Interviewer: How does a small helical binder grip a surface where methionine, leucine and aromatic side chains lie among polar and charged ones? That is the problem posed by the putative enoyl-[acyl-carrier-protein] reductase II of Moraxella equi, or possibly one domain of it.

The target sequence is: MLDNGADMVAVGTAFLTTYESPINPLWKKRLLSATGNDTRLTRLYSGKWARGVVTGYMQDFAQLDNDDLPNYPTLNAMTKSLRAHGATTQNSELMSLWSGVGVADCRDESMSELVARLAGMP

The starting binder, a 66-residue miniprotein, is: MSEVDRTFNRLISLANQVTPSYAEMFRAVRGMVRENPSLPDEDIIKVARLFIRMMERKIAAQRAAQ

Structure prediction before any mutation:
């Protein structure tokens, strides 16, 4: 099973911050405040490389990106609990805040406004 | 007491020396592990030991800064 957040990033980062987006409000807030250098590739959540907004978890455990991590199912399952704990305690530093490199283009807007903007409409 | 339990007890103890919020976080992970018997114990222990090494490094860095 793929993380729903990672699937949303694959479709387009700009859609994540629309009013209609179903993602966690803390994740949305971090995307809206992120700048171009606030994202990094990491395997600290699932064991597979993904890009997200840099969190305290990523910074504190950065050396593990270079270690021989166990196979995907176990690490992803264990860190899913860590991410859920972050969400429950309102601590985005423990959450996986998936994001593409274009995060600076995220806006607090409706889906209709985003589609018009992407199509070059005023 | 299983090797998984001993490993988590060590991890949680070290995490509490770093900050109580990390200890709380790893207690939640222990709960998930107990609810998911299909996960291989050897993989769980490998991950927990990686976290232990990181907690030990943070403790050592804190002591060196004193």
């Amino acid at each position: 099973m793929l993380d729903n957040g990672a699937d949303m990033v694959a479709v387009g980062t700009a859609f994540l911050t629309t009013y209609e987006s179903p993602i966690n409000p803390l994740w949305k807030k971090r995307l809206l405040s992120a700048t171009g250098n606030d994202t990094r590739l990491t395997r600290l959540y699932s064991g597979k490389w993904a890009r997200g907004v840099v969190t305290g978890y990523m910074q504190d455990f950065a050396q593990l990106d270079n270690d021989d991590l166990p196979n995907y199912p176990t690490l992803n399952a264990m860190t899913k609990s860590l991410r859920a704990h972050g969400a429950t305690t309102q601590n985005s530093e423990l959450m996986s805040l998936w994001s593409g490199v274009g995060v600076a283009d995220c806006r607090d807007e409706s889906m209709s406004e985003l589609v018009a903007r992407l199509a070059g409409m005023p | 007491m299983s090797e998984v339990d001993r490993t988590f007890n060590r991890l949680i103890s070290l995490a509490n020396q770093v900050t109580p919020s990390y200890a709380e976080m790893f207690r939640a992970v222990r709960g998930m592990v107990r609810e998911n018997p299909s996960l291989p114990d050897e993989d769980i222990i490998k991950v927990a030991r990686l976290f232990i090494r990181m907690m030990e490094r943070k403790i050592a860095a804190q002591r060196a800064a004193q």

Designer: It has to cover the greasy side chains while leaving polar groups a partner or access to water. Here the binder uses its second and third helices and the loop between them. Every structure and outcome we discuss is a model's prediction, with no experimental check.

Interviewer: What happens with V29F, in the binder's second helix?

Designer: It is predicted to destabilize the complex. Val29 rests against the target's Met78, whereas the phenylalanine variant has no reliable docked arrangement. A ring may be too bulky for a space that valine fills, so Val29 stays.

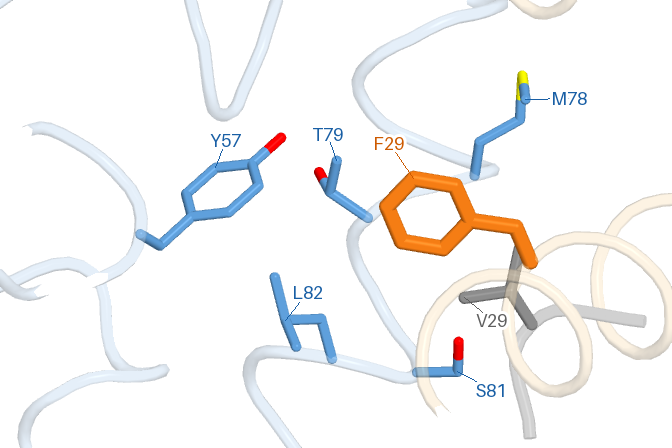
V29F near the target's Met78 and Leu82, with the old side chain in gray, the new one in orange and target residues in blue. These views use one predicted model apiece and draw its polar contacts as dashes; the discussion ignores those that don't recur across predictions.

Interviewer: And L39K, in the connecting loop?

Designer: Predicted binding is essentially unchanged. Leu39 touches the target's Ala77, while lysine lies against Thr74 instead. Elsewhere, small contact gains and losses seem to cancel. Lysine can probably pack with its carbon chain and leave its charge in water, but the starting design remains the running best.

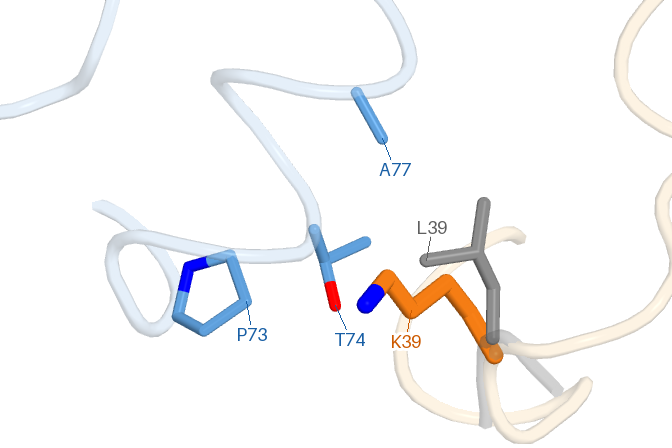
L39K beside the target's Pro73, Thr74 and Ala77.

Interviewer: What about F51Y with M55W, both in the third helix?

Designer: The predicted stability is about the same. Tyr51 keeps phenylalanine's contacts with the target's Phe61 and Leu64, and adds packing and a hydrogen bond with Tyr57. Trp55 meets Phe61, as methionine does. A new hydrogen bond need not pay, since its partners give up bonds to water. Neither change is kept.

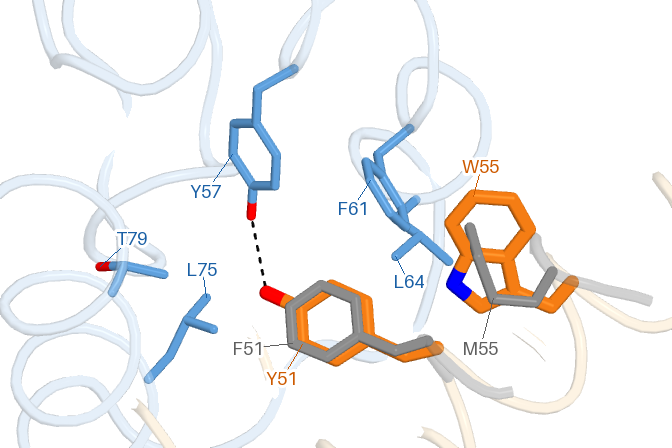
F51Y and M55W with the target's Tyr57, Phe61 and Leu64.

Interviewer: How does I44M fare alongside K58Y?

Designer: Predicted binding is much weaker, and the model cannot place the binder with confidence. In the running best, Ile44 contacts the target's Met78 and Lys58 forms a salt bridge with its Asp60. The variant makes one side chain more flexible and removes the other's charge, and either could be responsible.

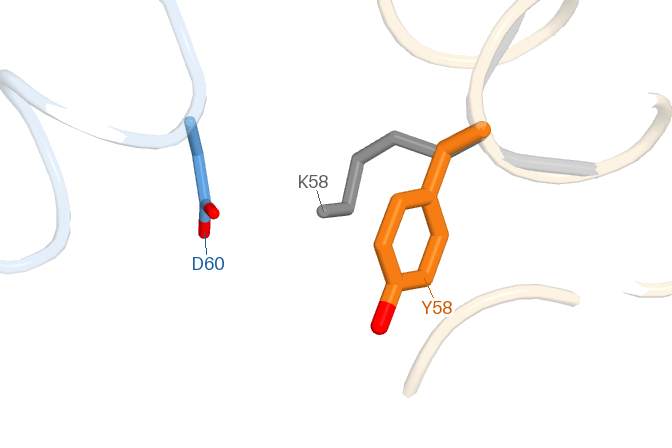
K58Y by the target's Asp60, with the variant superimposed on the earlier pose.

Interviewer: Suppose L39M is combined with D43L?

Designer: That pair is predicted to destabilize the complex severely, leaving no dependable pose. Leu39 ordinarily touches the target's Ala77, and Asp43 hydrogen-bonds to its Thr74. Leucine can supply neither that bond nor a charge, a plausible cost, though this variant cannot separate the two changes.

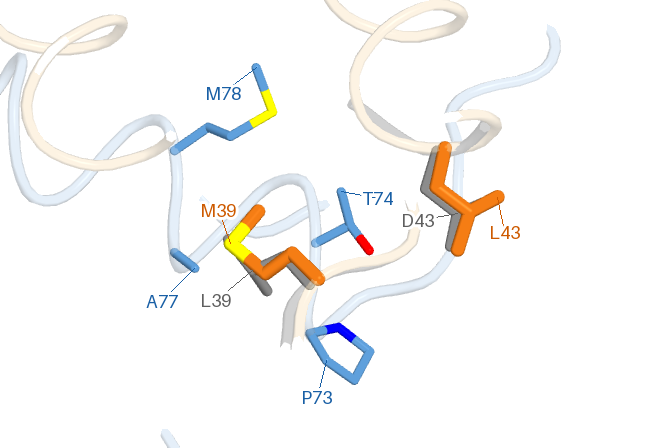
L39M and D43L near the target's Thr74, Ala77 and Met78.

Interviewer: What comes of pairing I44M with L50R?

Designer: Far weaker predicted binding, with the docking uncertain. Besides altering the binder's Ile44 next to Met78, it puts a charge where Leu50 lies against the target's nonpolar Leu64 and Pro70. I44M appears in both this variant and the K58Y one, which makes it a suspect without isolating it.

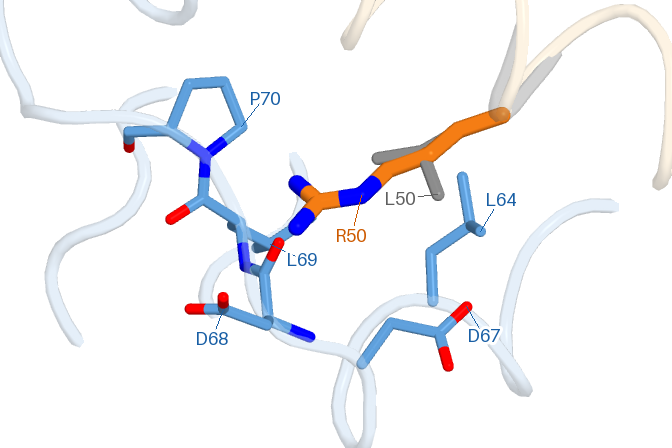
L50R near the target's Leu64, Asp67 and Pro70, with the variant overlaid on the earlier pose.

Interviewer: And the smaller side chains of L39A and D43S?

Designer: Together they are predicted to destabilize the complex greatly, and no convincing arrangement emerges. Alanine has less reach than Leu39 toward the target's Ala77, and serine is shorter than Asp43 and uncharged beside Thr74. Either loss could matter, and the starting design is still the running best.

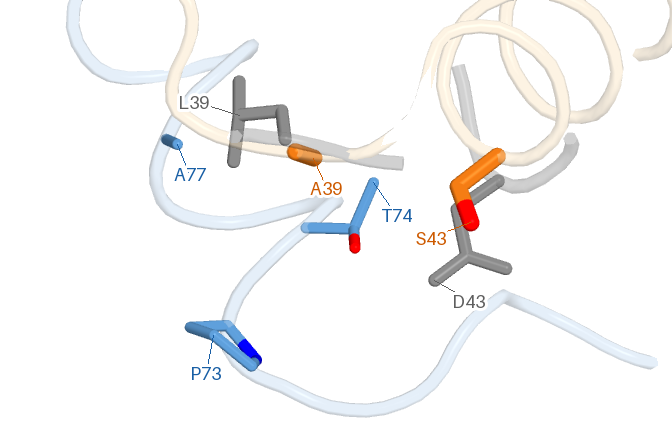
D43S and L39A next to the target's Pro73, Thr74 and Ala77.

Interviewer: What do A48L and L50I do in the third helix?

Designer: They are predicted to stabilize the complex. Ala48 only grazes the target's Met78, while leucine reaches it properly. Ile50 keeps contact with Leu64 and Pro70 and adds Phe61. The binder's Tyr22 also gains the target's Leu94 and Asp43 bonds to Asn71, although Met54 and Met55 lose some packing. Fuller coverage of nonpolar surface probably helps, and both changes enter the running best.

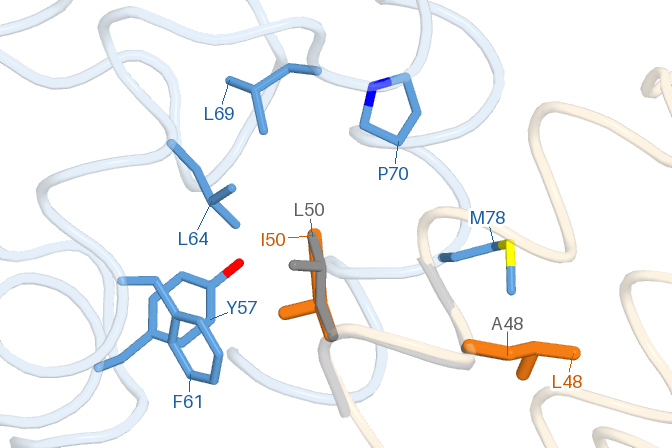
L50I and A48L with the target's Phe61, Leu64, Pro70 and Met78, the old binder superimposed on the new pose.

Interviewer: On that background, what does V47Q give?

Designer: Predicted binding is much weaker. Val47 sits among the target's Pro70, Leu75 and Met78, and with glutamine the binder has no trustworthy placement. A longer side chain ending in an amide probably finds neither room nor hydrogen-bond partners there.

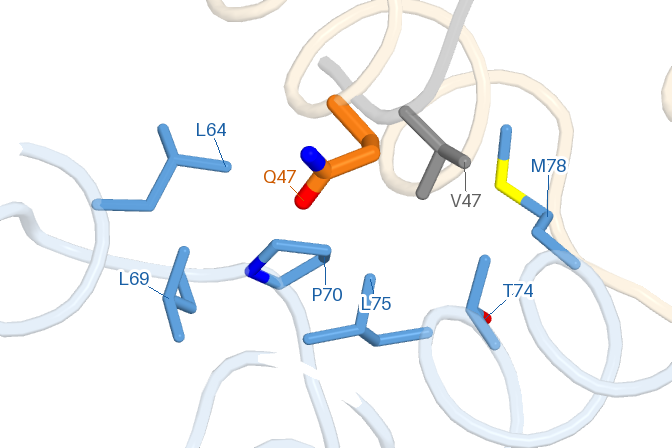
V47Q among the target's Pro70, Leu75 and Met78.

Interviewer: How about L48V?

Designer: The change is predicted to destabilize the complex. Valine scarcely reaches the target's Met78, much like the original alanine, and the binder's Tyr22 loses Leu94. This suggests that leucine's length matters here, though valine is also less comfortable in a helix. Leu48 stays.

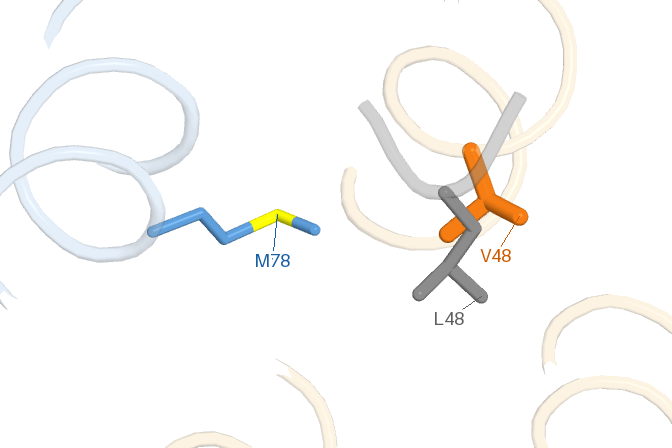
L48V opposite the target's Met78.

Interviewer: What about I44L, an exchange of isomers?

Designer: It is predicted to destabilize the complex sharply. Ile44 leans on the target's Met78, and the leucine variant cannot be docked reliably. Size and hydrophobicity hardly differ, so isoleucine's branching near the backbone may be what counts. That would also fit both variants containing I44M.

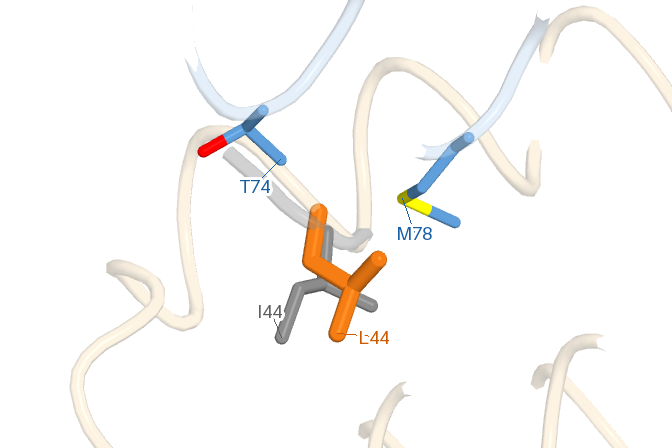
I44L near the target's Thr74 and Met78, with the variant placed on the earlier pose.

Interviewer: And D43N on its own?

Designer: Predicted binding becomes far weaker, without a credible pose. In the running best, Asp43 hydrogen-bonds to the target's Asn71 and touches Thr74. Asparagine has nearly the same shape and can also form hydrogen bonds, so I infer that the carboxylate itself matters.

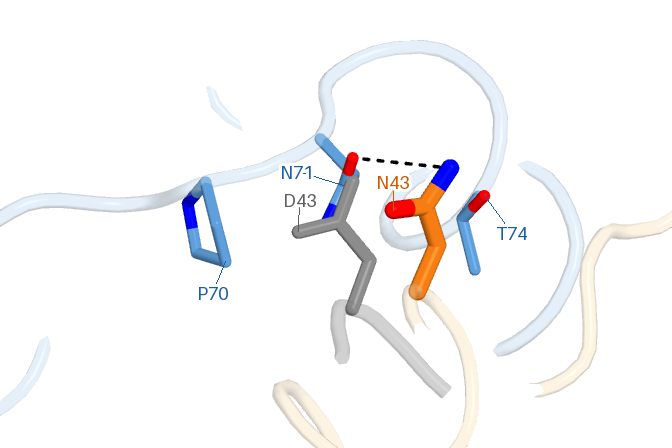
D43N beside the target's Pro70, Asn71 and Thr74.

Interviewer: Back in the second helix, what does M32F do?

Designer: Predicted binding is weaker. Phenylalanine retains methionine's contacts with the target's Ala77 and Met78 and adds Ser81. Other contacts appear too, while the binder's Lys46 loses Pro70. These shifts do not clearly explain the result, though a rigid ring may adapt less well than methionine. Met32 is retained.

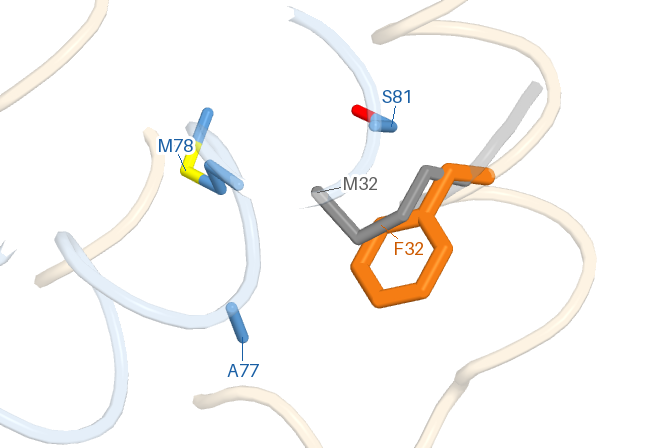
M32F against the target's Ala77, Met78 and Ser81, with the old binder overlaid on the new pose.

Interviewer: What is the outcome for V47A?

Designer: It is predicted to stabilize the complex. Alanine gives up valine's contacts with the target's Pro70 and Leu75 but keeps Met78. Meanwhile the binder's Asp43 gains Pro70 and its Phe51 reaches Leu82. A smaller side chain may let the helix settle more favorably, consistent with the setback from the larger glutamine. Ala47 joins the running best.

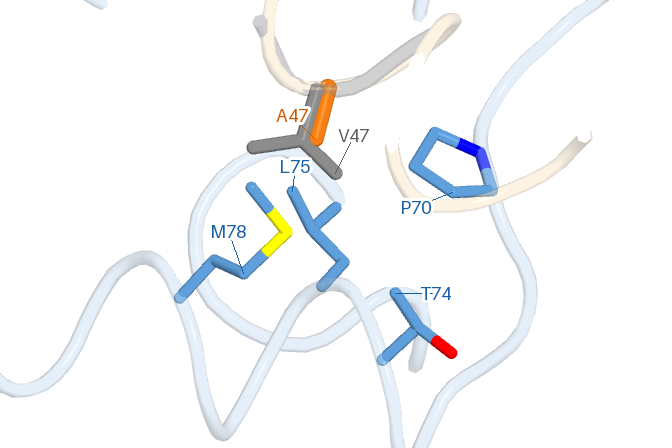
V47A facing the target's Pro70, Leu75 and Met78.

Interviewer: How does V29W with I50E turn out?

Designer: Much weaker predicted binding, and no well-defined complex. Val29 contacts the target's Met78, and Ile50 now lies against Tyr57, Phe61 and Leu64. Tryptophan could crowd the first site, as phenylalanine seems to, while glutamate brings charge to a hydrophobic patch. Their separate effects are unknown.

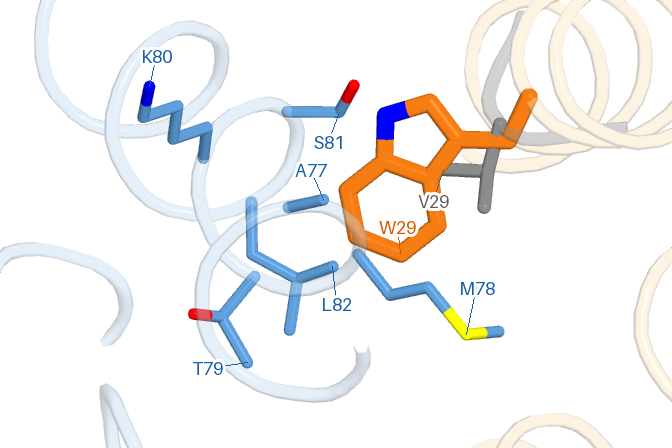
V29W near the target's Met78 and Leu82, with the variant superimposed on the earlier pose.

Interviewer: What does D43S do by itself?

Designer: It is predicted to destabilize the complex heavily, leaving the docking unresolved. Asp43 now touches the target's Pro70 and Thr74 without a hydrogen bond to either, so the contacts alone do not explain this. Every replacement tried here removes the negative charge, which might serve broader electrostatics or support the start of the binder's third helix.

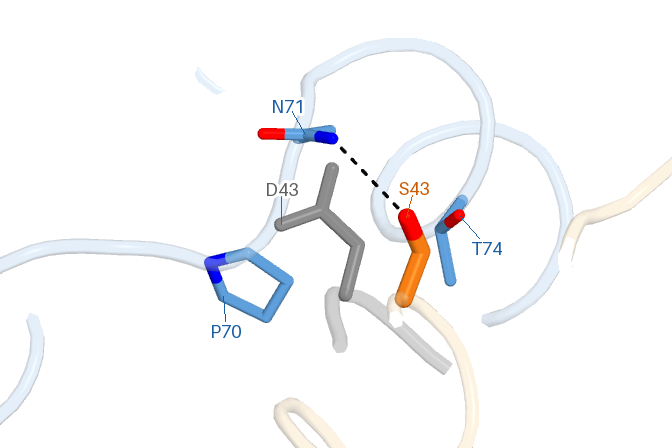
D43S near the target's Pro70, Asn71 and Thr74.

Interviewer: And Y22F, in the second helix?

Designer: Predicted binding is stronger, and the change is kept. Tyr22 lies against the target's His85 and Leu94 and hydrogen-bonds to Asn91. Phenylalanine keeps the packing without that bond, while the binder's Met54 takes over Leu82 from Phe51. The hydroxyl may cost more to remove from water than its bond returns.

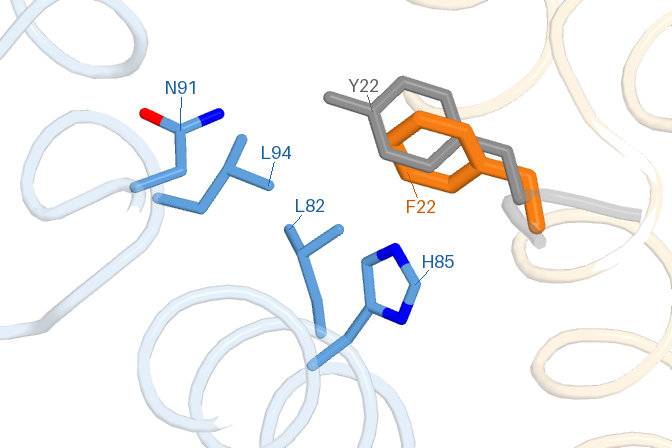
Y22F with the target's Leu82, His85, Asn91 and Leu94.

Interviewer: Which design comes out best overall?

Designer: The one carrying Y22F, V47A, A48L and L50I. Its predicted binding is far stronger than the starting design's, and its interface is modelled with confidence.

Its sequence is: MSEVDRTFNRLISLANQVTPSFAEMFRAVRGMVRENPSLPDEDIIKALRIFIRMMERKIAAQRAAQ

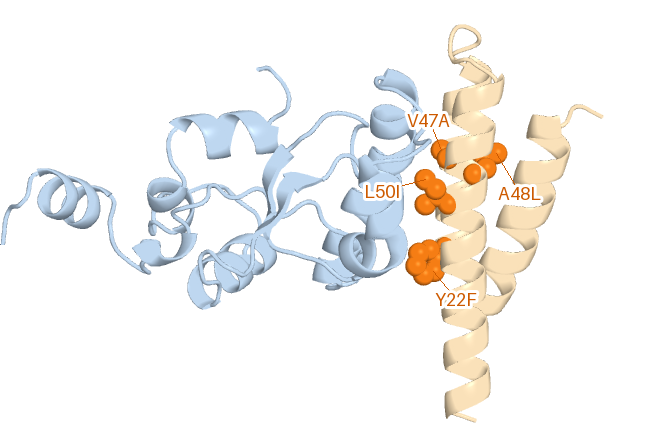
The final complex, with the target in pale blue, the binder in pale orange and the side chains that differ from the start as orange spheres.

Interviewer: What, then, does this target want from a binder?

Designer: The predictions favor a closely fitted nonpolar surround for the target's Met78, supplied by the binder's Val29, Met32, Val33, Ile44, Ala47, Leu48 and Phe51. Shape matters within it: compact valine at 29, flexible methionine at 32, isoleucine at 44, a very small side chain at 47 and leucine's reach at 48.

On either side, the binder's Ile50 and Met54 cover the target's Phe61 region, and Phe22 offers a plain aromatic ring to His85 and Leu94. Aspartate is favored at binder position 43, by the target's Pro70 and Thr74. The binder's Lys46 and Arg57 form modelled salt bridges with Asp68 and Asp60, although neither is varied.

The predictions argue against rings at binder positions 29 and 32, a long polar side chain at 47, and replacing Asp43 or Ile44 even with close relatives. Charge at 50 looks risky too, though it appears only in paired changes. Extra contacts or hydrogen bonds do not by themselves strengthen predicted binding, and the fit around the target's Met78 is the feature to protect.